User: The target is a histidine kinase from Pseudomonadota: MNSMHSEVIEQASEAVLFADANEIIKIWNKKAELVFGYTSEEAIGRPLAIIIPDRFLSRHQDGYKGVMKTGVTAYDDEVLSVPAKRNDGSTISIEFSVSIIREKGEILGVLAIIRDTTGKWHKTKKT

The starting antibody Fv, numbered sequentially along each chain, is: VH: QVQLVQSGAEVKKPGASVKVSCETSGYDSLLDTSSWVRQAPGHGLEWMGWIEVFSGKTNYAQKLQGRVTMTTDTSTSTAYMELRSLRSDDTAVYYCARANILTRELKYWGQGTLVTVSS VL: DIQMTQSPSSVSASVGDRVTITCRASQGVGRRLAWFQHKPGKAPKLLIYAASYLQSGVPSRFSGSGSGTDFTLTISSLQPEDFATYYCQQYGSLPFTFGQGTRLEIK

Modelled complex:
Amino acid sequence: MNSMHSEVIEQASEAVLFADANEIIKIWNKKAELVFGYTSEEAIGRPLAIIIPDRFLSRHQDGYKGVMKTGVTAYDDEVLSVPAKRNDGSTISIEFSVSIIREKGEILGVLAIIRDTTGKWHKTKKT
Amino acid sequence: QVQLVQSGAEVKKPGASVKVSCETSGYDSLLDTSSWVRQAPGHGLEWMGWIEVFSGKTNYAQKLQGRVTMTTDTSTSTAYMELRSLRSDDTAVYYCARANILTRELKYWGQGTLVTVSS
Amino acid sequence: DIQMTQSPSSVSASVGDRVTITCRASQGVGRRLAWFQHKPGKAPKLLIYAASYLQSGVPSRFSGSGSGTDFTLTISSLQPEDFATYYCQQYGSLPFTFGQGTRLEIK
């Protein structure tokens, strides 16, 4: 893989992350650094749990394990809205889409494309 | 221990509304969809719609669009389904069910609420 | 909407029998297919998800197979507690839909 592919991912206008089948972060682009507050050096090699609010960690891990076990997500082409956690412990709202990444039939992990929706989320809570 | 406890049976007249509640305990449900499924006497299960608990986004079965509203109160871990302009063919047992937002299988179910619509 | 058609509508069988119930989707749903057991007065119970995966706590005599449009639930040796109505449910495309049900009765 050449440096152009790495720069395209790094400079994408949305946050991009990839976590392997054991929930370990392997890709974390520049926008992900801005959204979550962790640098790529801090995030890569860490569990996905670092961005999941503690109270939801068990439920997220259940869902993730289910996806890794079956290779089936709920959403082929829909965007999910969930809470997330920044490095400073604050709660944010994100929208994301996921892709299961496979190589020769084996599941490598999940690619997520993420948008910070915290401002939008606060406005909708007024209804 | 996970529990979904629904409100009690209701008897309504045609044209009225009903609001069924479903309280979840034993886990944090914020990363769930809350679905509603009903079964009329002599009929099978019918998916009515869902609400994503965190975002508040809803999706309703087309035949119920305009008559149903699903909401949640996260402070009490309670989901609500309101069905308006009731007809006799809305007589059914109404179930709430929960699924992890990532996988969508309906794992946890409430005990059901009988709603009877009669003149 | 994706229509789910179950066969047969009812089955009369004895304890110990092998029973097979089929479910056909009008459009492909991949492996996003669940099976439920439903007894009068009780909530539906998830048996199988993702077409072939056994839900925790469900006896291993239950199994599921299929993908795309054609799915099967098999009970390898019926027990007295297995007499119920069984539903398939697709969750691959909104709105989610159930099959019309298969009633399993004791012979």

Model: Every structure and outcome here is computed, and none rests on a binding measurement.

User: What do heavy p.Asp28Trp in CDR-H1 and p.Phe54Leu in CDR-H2 do together?

Model: The variant ranks far worse than the start. Originally, Asp28 lies against target Phe56, and Phe54 covers target Ser81, Val82, Pro83, Ser93 and Trp121. The variant cannot be placed reliably, so neither mutation can be singled out.

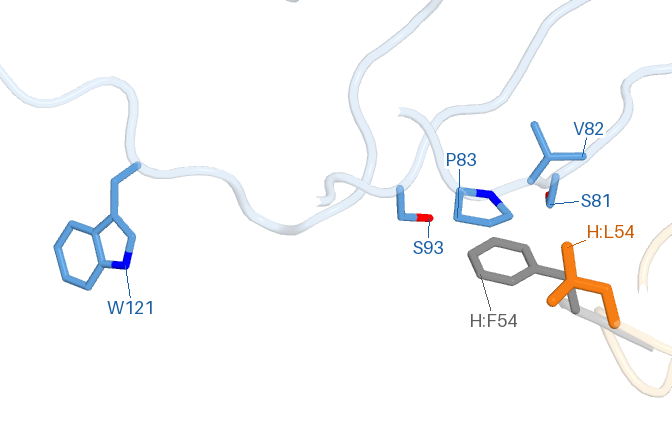
Heavy p.Phe54Leu beside target Ser81, Val82, Pro83, Ser93 and Trp121, with the old side chain gray, the new one orange and the target blue. Here and below, any dashes link polar atoms that lie close in one sampled model; the text follows the consensus of the predictions, so the two can differ.

User: What about heavy p.Ser29Phe in CDR-H1?

Model: It is predicted to be helpful, and this variant becomes the incumbent. Neither side chain keeps steady contact with the target, so contacts do not explain the gain.

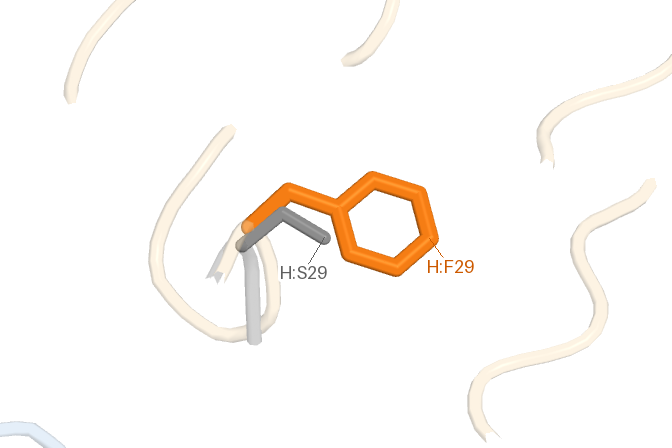
Heavy p.Ser29Phe, with no target residue near enough to draw.

User: And heavy p.Asp32Val in CDR-H1 with light p.Tyr53Arg in CDR-L2?

Model: The pair is far inferior by the score. In the incumbent, Asp32 forms a salt bridge with target Arg59, while Tyr53 rests on target Lys69 and Thr70 and hydrogen-bonds to the Lys69 backbone. No dependable pose emerges, though losing a charge pair and putting arginine near lysine could both hurt.

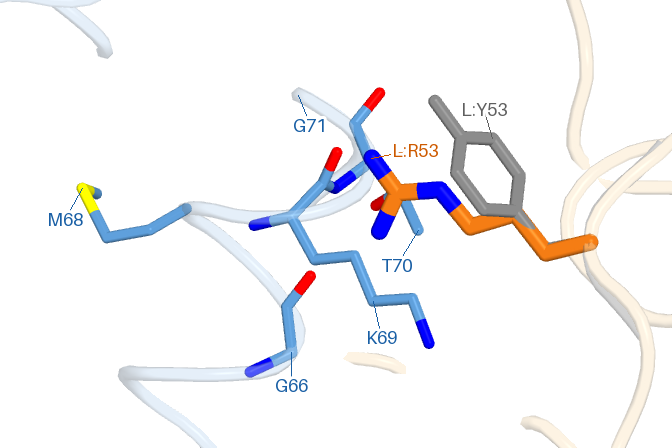
Light p.Tyr53Arg, overlaid on the earlier pose, near target Lys69, Thr70 and Gly71.

User: How does heavy p.Asp32Thr fare with light p.Gly92Ser in CDR-L3?

Model: It ranks far worse. Neutral threonine loses the salt bridge to target Arg59, while light position 92 only grazes target Tyr75 either way. The lost bridge is the likelier cause.

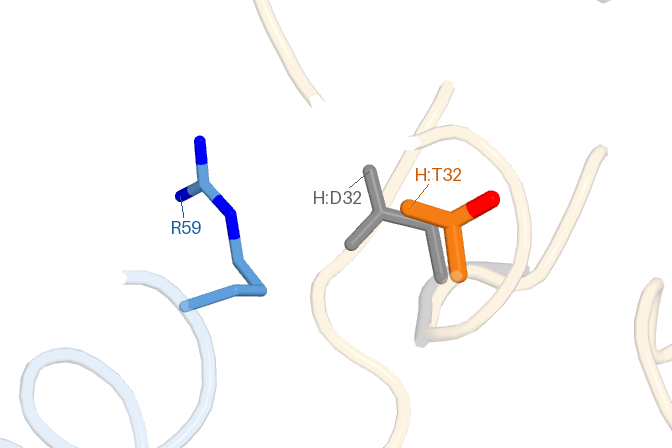
Heavy p.Asp32Thr beside target Arg59.

User: What does heavy p.Leu31Tyr do in CDR-H1?

Model: It is predicted to be harmless, ranking about level, and is not kept. Like leucine, tyrosine packs against target Phe56, Arg59, His60, Val82 and Pro83. Its added hydrogen bond to His60 brings no clear benefit.

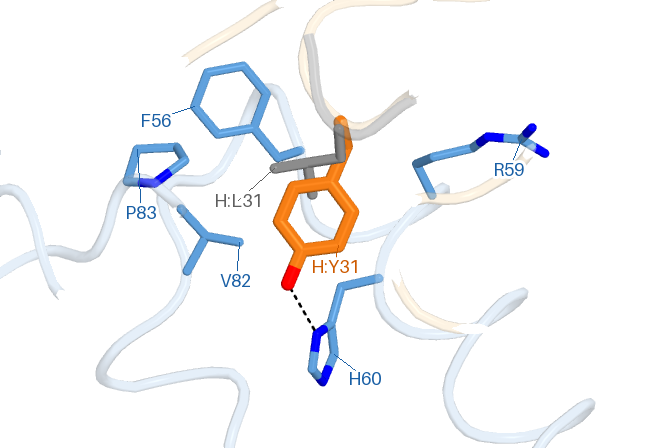
Heavy p.Leu31Tyr among target Phe56, Arg59, His60, Val82 and Pro83.

User: What about heavy p.Asn100His in CDR-H3 with light p.Ser93Arg in CDR-L3?

Model: This variant is superior by the score and becomes the incumbent. His100 keeps asparagine's hydrogen bond to the target Arg59 backbone and lays its ring against Arg59 and Gly63 in that helix. Where serine had no steady contact, Arg93 reaches a target loop, packing on Tyr75 and pairing with Asp77. Either mutation could contribute.

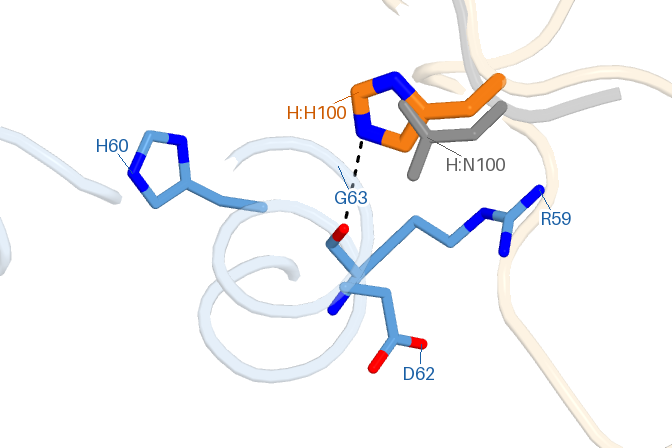
Heavy p.Asn100His near target Arg59, His60, Asp62 and Gly63.

User: And heavy p.Lys57Tyr in CDR-H2 with p.Arg104Lys in CDR-H3?

Model: Together they rank worse. Position 57 trades a glancing contact with target Val79 for a hydrogen bond to target Glu95. Lys104 keeps the salt bridge to target Glu78 but loses arginine's packing on Ala74. Charge alone may not suffice there, though the two effects are not separated.

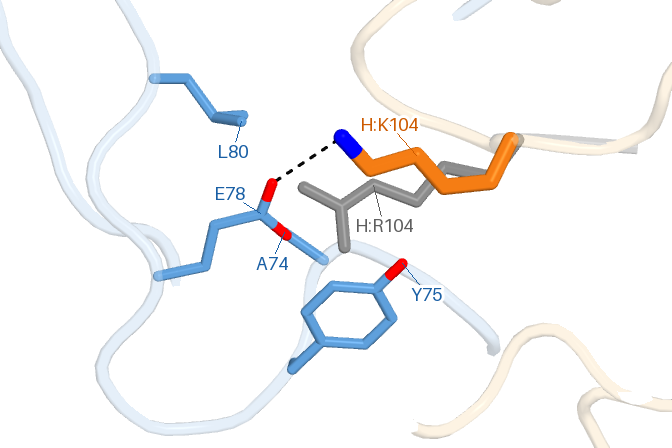
Heavy p.Arg104Lys near target Ala74, Tyr75, Glu78 and Leu80.

User: What does heavy p.Asp32Asn do alone?

Model: It is predicted to be very harmful. A hydrogen bond replaces the salt bridge to target Arg59, and heavy Leu31 and Thr103 lose some packing. Asparagine is nearly aspartate's shape, so the negative charge appears to be what matters, consistent with the valine and threonine variants.

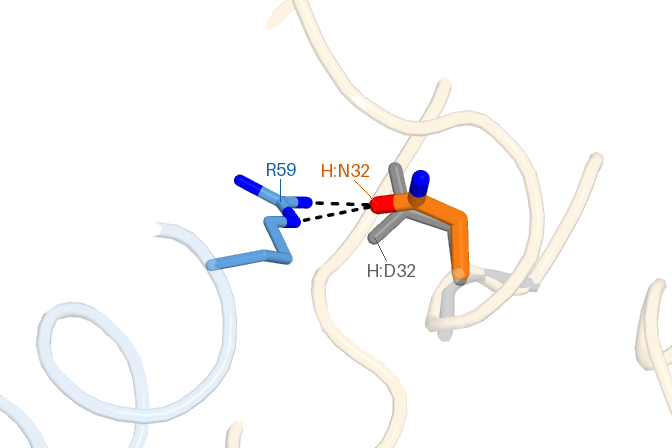
Heavy p.Asp32Asn beside target Arg59.

User: What happens on reverting with heavy p.His100Asn?

Model: The variant is inferior by the score. The bond to the target Arg59 backbone survives, but the ring's packing goes, as do the hydrogen bonds from heavy Leu102 to target Thr73 and from light Arg32 to target Tyr75. With light Arg93 still present, this shows a contribution from histidine itself, perhaps through seating the neighboring loops.

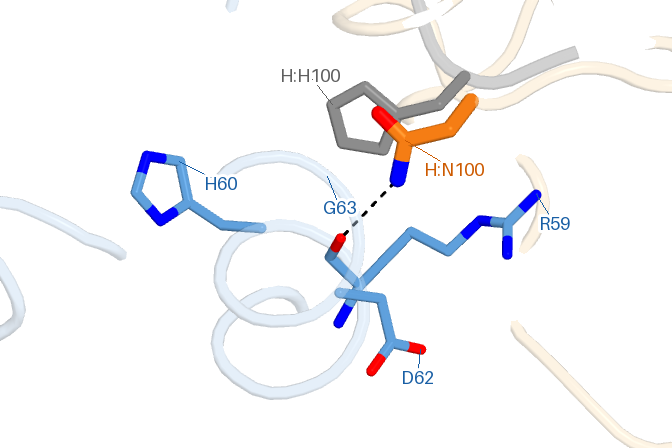
Heavy p.His100Asn near target Arg59, His60, Asp62 and Gly63.

User: How about heavy p.Arg104Phe with the light framework mutation p.Tyr49Leu?

Model: They rank far worse. Phe104 still touches target Ala74 but cannot pair with Glu78. Leu49 gives up tyrosine's hydrogen bond to target Lys69 and its packing on Thr70. Both remove polar interactions, and either could drive the drop.

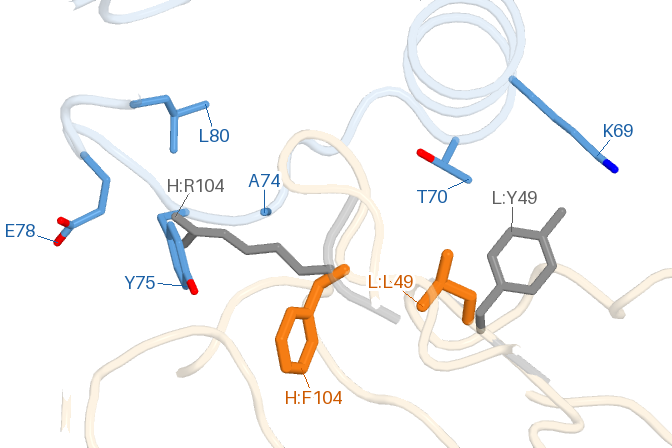
Heavy p.Arg104Phe and light p.Tyr49Leu near target Lys69, Thr70, Ala74 and Glu78.

User: What of heavy p.Leu31Tyr and p.Phe54Trp, plus light p.Tyr91Phe in CDR-L3?

Model: The trio is predicted to be helpful and is carried forward. Trp54 retains phenylalanine's contacts on the target's strands and, with its ring NH available, adds hydrogen bonding to Ser93 and the Val82 backbone. Tyr31 leaves target Arg59 but bonds to the Pro83 backbone. Phe91 meets target Val72, which tyrosine did not steadily reach. Nearby, heavy Glu52 and Lys57 gain bonds to the backbone of target Ser81 and Val79, respectively. Tyr31 alone was neutral earlier, but credit here cannot be divided.

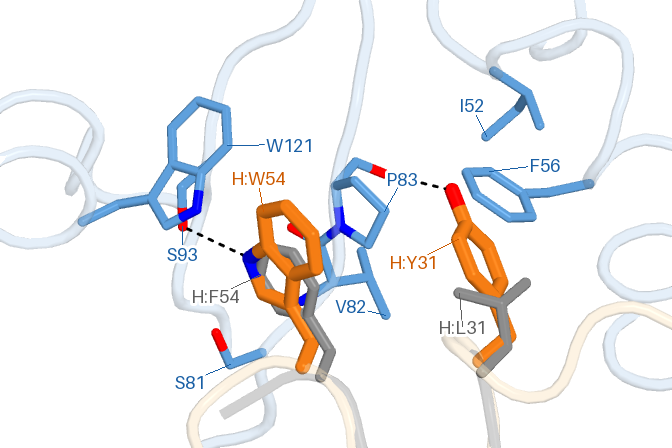
Heavy p.Phe54Trp and p.Leu31Tyr near target Phe56, Ser81, Val82, Pro83, Ser93 and Trp121.

User: And heavy p.Glu52Asp in CDR-H2, heavy p.Ile101Phe in CDR-H3 and light p.Phe91Leu?

Model: This combination is far inferior by the score. The shorter Asp52 loses packing on target Leu80 and the bond to Ser81, and Leu91 no longer holds target Val72. Phe101 adds target Phe96 to isoleucine's contacts with Leu80 and Val82. The lost reach may outweigh that gain.

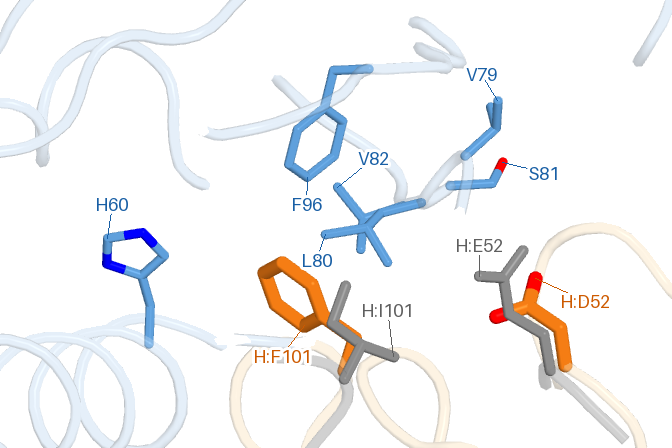
Heavy p.Ile101Phe and p.Glu52Asp near target Leu80, Ser81, Val82 and Phe96.

User: What about heavy p.Trp54Val with p.Leu102Phe and p.Arg104Met in CDR-H3?

Model: The variant ranks far worse. Small Val54 touches only target Val82 and Pro83, without tryptophan's hydrogen bonds. Phe102 gains packing on target His60, Gly63 and Leu80, and its backbone bond shifts from Thr73 to Ala74. Met104 lies against target Ala74 and Tyr75 but drops the Glu78 bridge. The extra packing apparently cannot offset these losses.

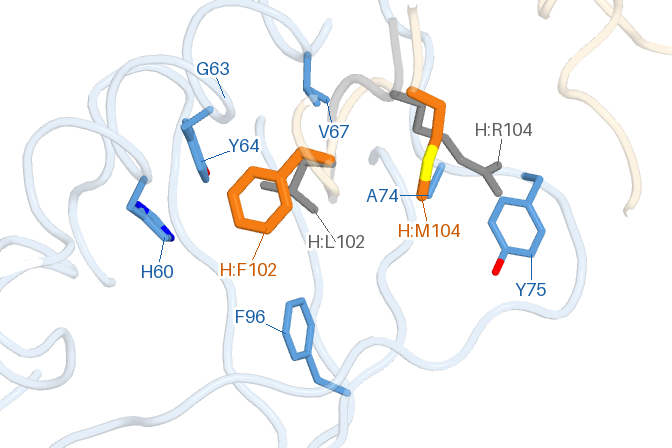
Heavy p.Leu102Phe and p.Arg104Met near target His60, Gly63, Ala74 and Tyr75.

User: What does light p.Ala50Arg do in CDR-L2?

Model: It is predicted to be strongly harmful. Both residues rest on target Thr70 and Val72, yet heavy Glu52 loses target Ser81 and heavy Leu30 loses target Pro83. The local contacts do not explain this; arginine's bulk may shift the whole binder.

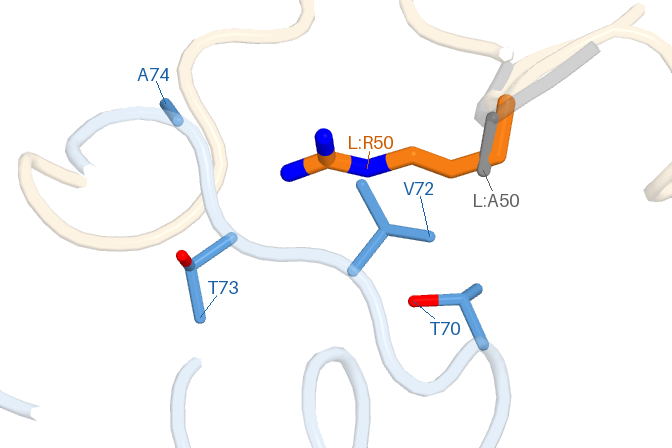
Light p.Ala50Arg near target Thr70, Val72, Thr73 and Ala74.

User: Which design comes out best?

Model: The incumbent, with heavy p.Ser29Phe, p.Leu31Tyr, p.Phe54Trp and p.Asn100His and light p.Tyr91Phe and p.Ser93Arg, ranks far better than the start and has a confidently predicted interface: VH: QVQLVQSGAEVKKPGASVKVSCETSGYDFLYDTSSWVRQAPGHGLEWMGWIEVWSGKTNYAQKLQGRVTMTTDTSTSTAYMELRSLRSDDTAVYYCARAHILTRELKYWGQGTLVTVSS VL: DIQMTQSPSSVSASVGDRVTITCRASQGVGRRLAWFQHKPGKAPKLLIYAASYLQSGVPSRFSGSGSGTDFTLTISSLQPEDFATYYCQQFGRLPFTFGQGTRLEIK

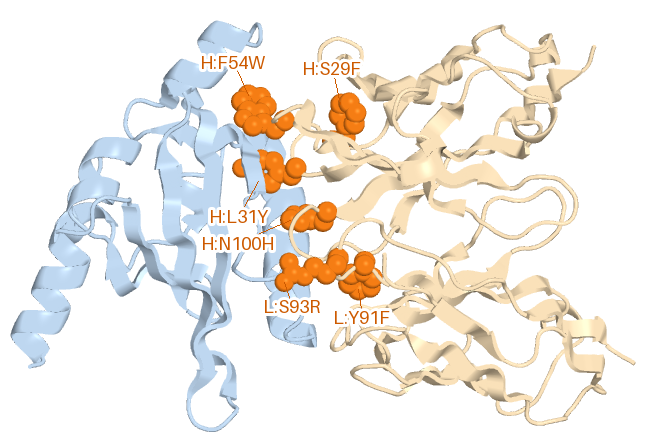
The final complex, with the target pale blue, the binder pale orange and mutated side chains as orange spheres.

User: What does this target want from a binder?

Model: Single mutations show that the predictions favor negatively charged aspartate at heavy 32 for target Arg59, histidine at heavy 100 against the same helix, and small alanine over arginine at light 50. They also favor phenylalanine at heavy 29, for unclear reasons.

Combined mutations give weaker guidance. On the target's strands, the predictions favor a large aromatic at heavy 54 and glutamate's reach at heavy 52, with leucine or tyrosine acceptable at heavy 31. Along the target's Lys69 to Glu78 stretch, they favor tyrosines at light 49 and 53, phenylalanine at light 91, and arginines at light 93 and heavy 104 to pair with target Asp77 and Glu78. They disfavor neutralizing heavy 32 or 104, shrinking heavy 54, and crowding light 50.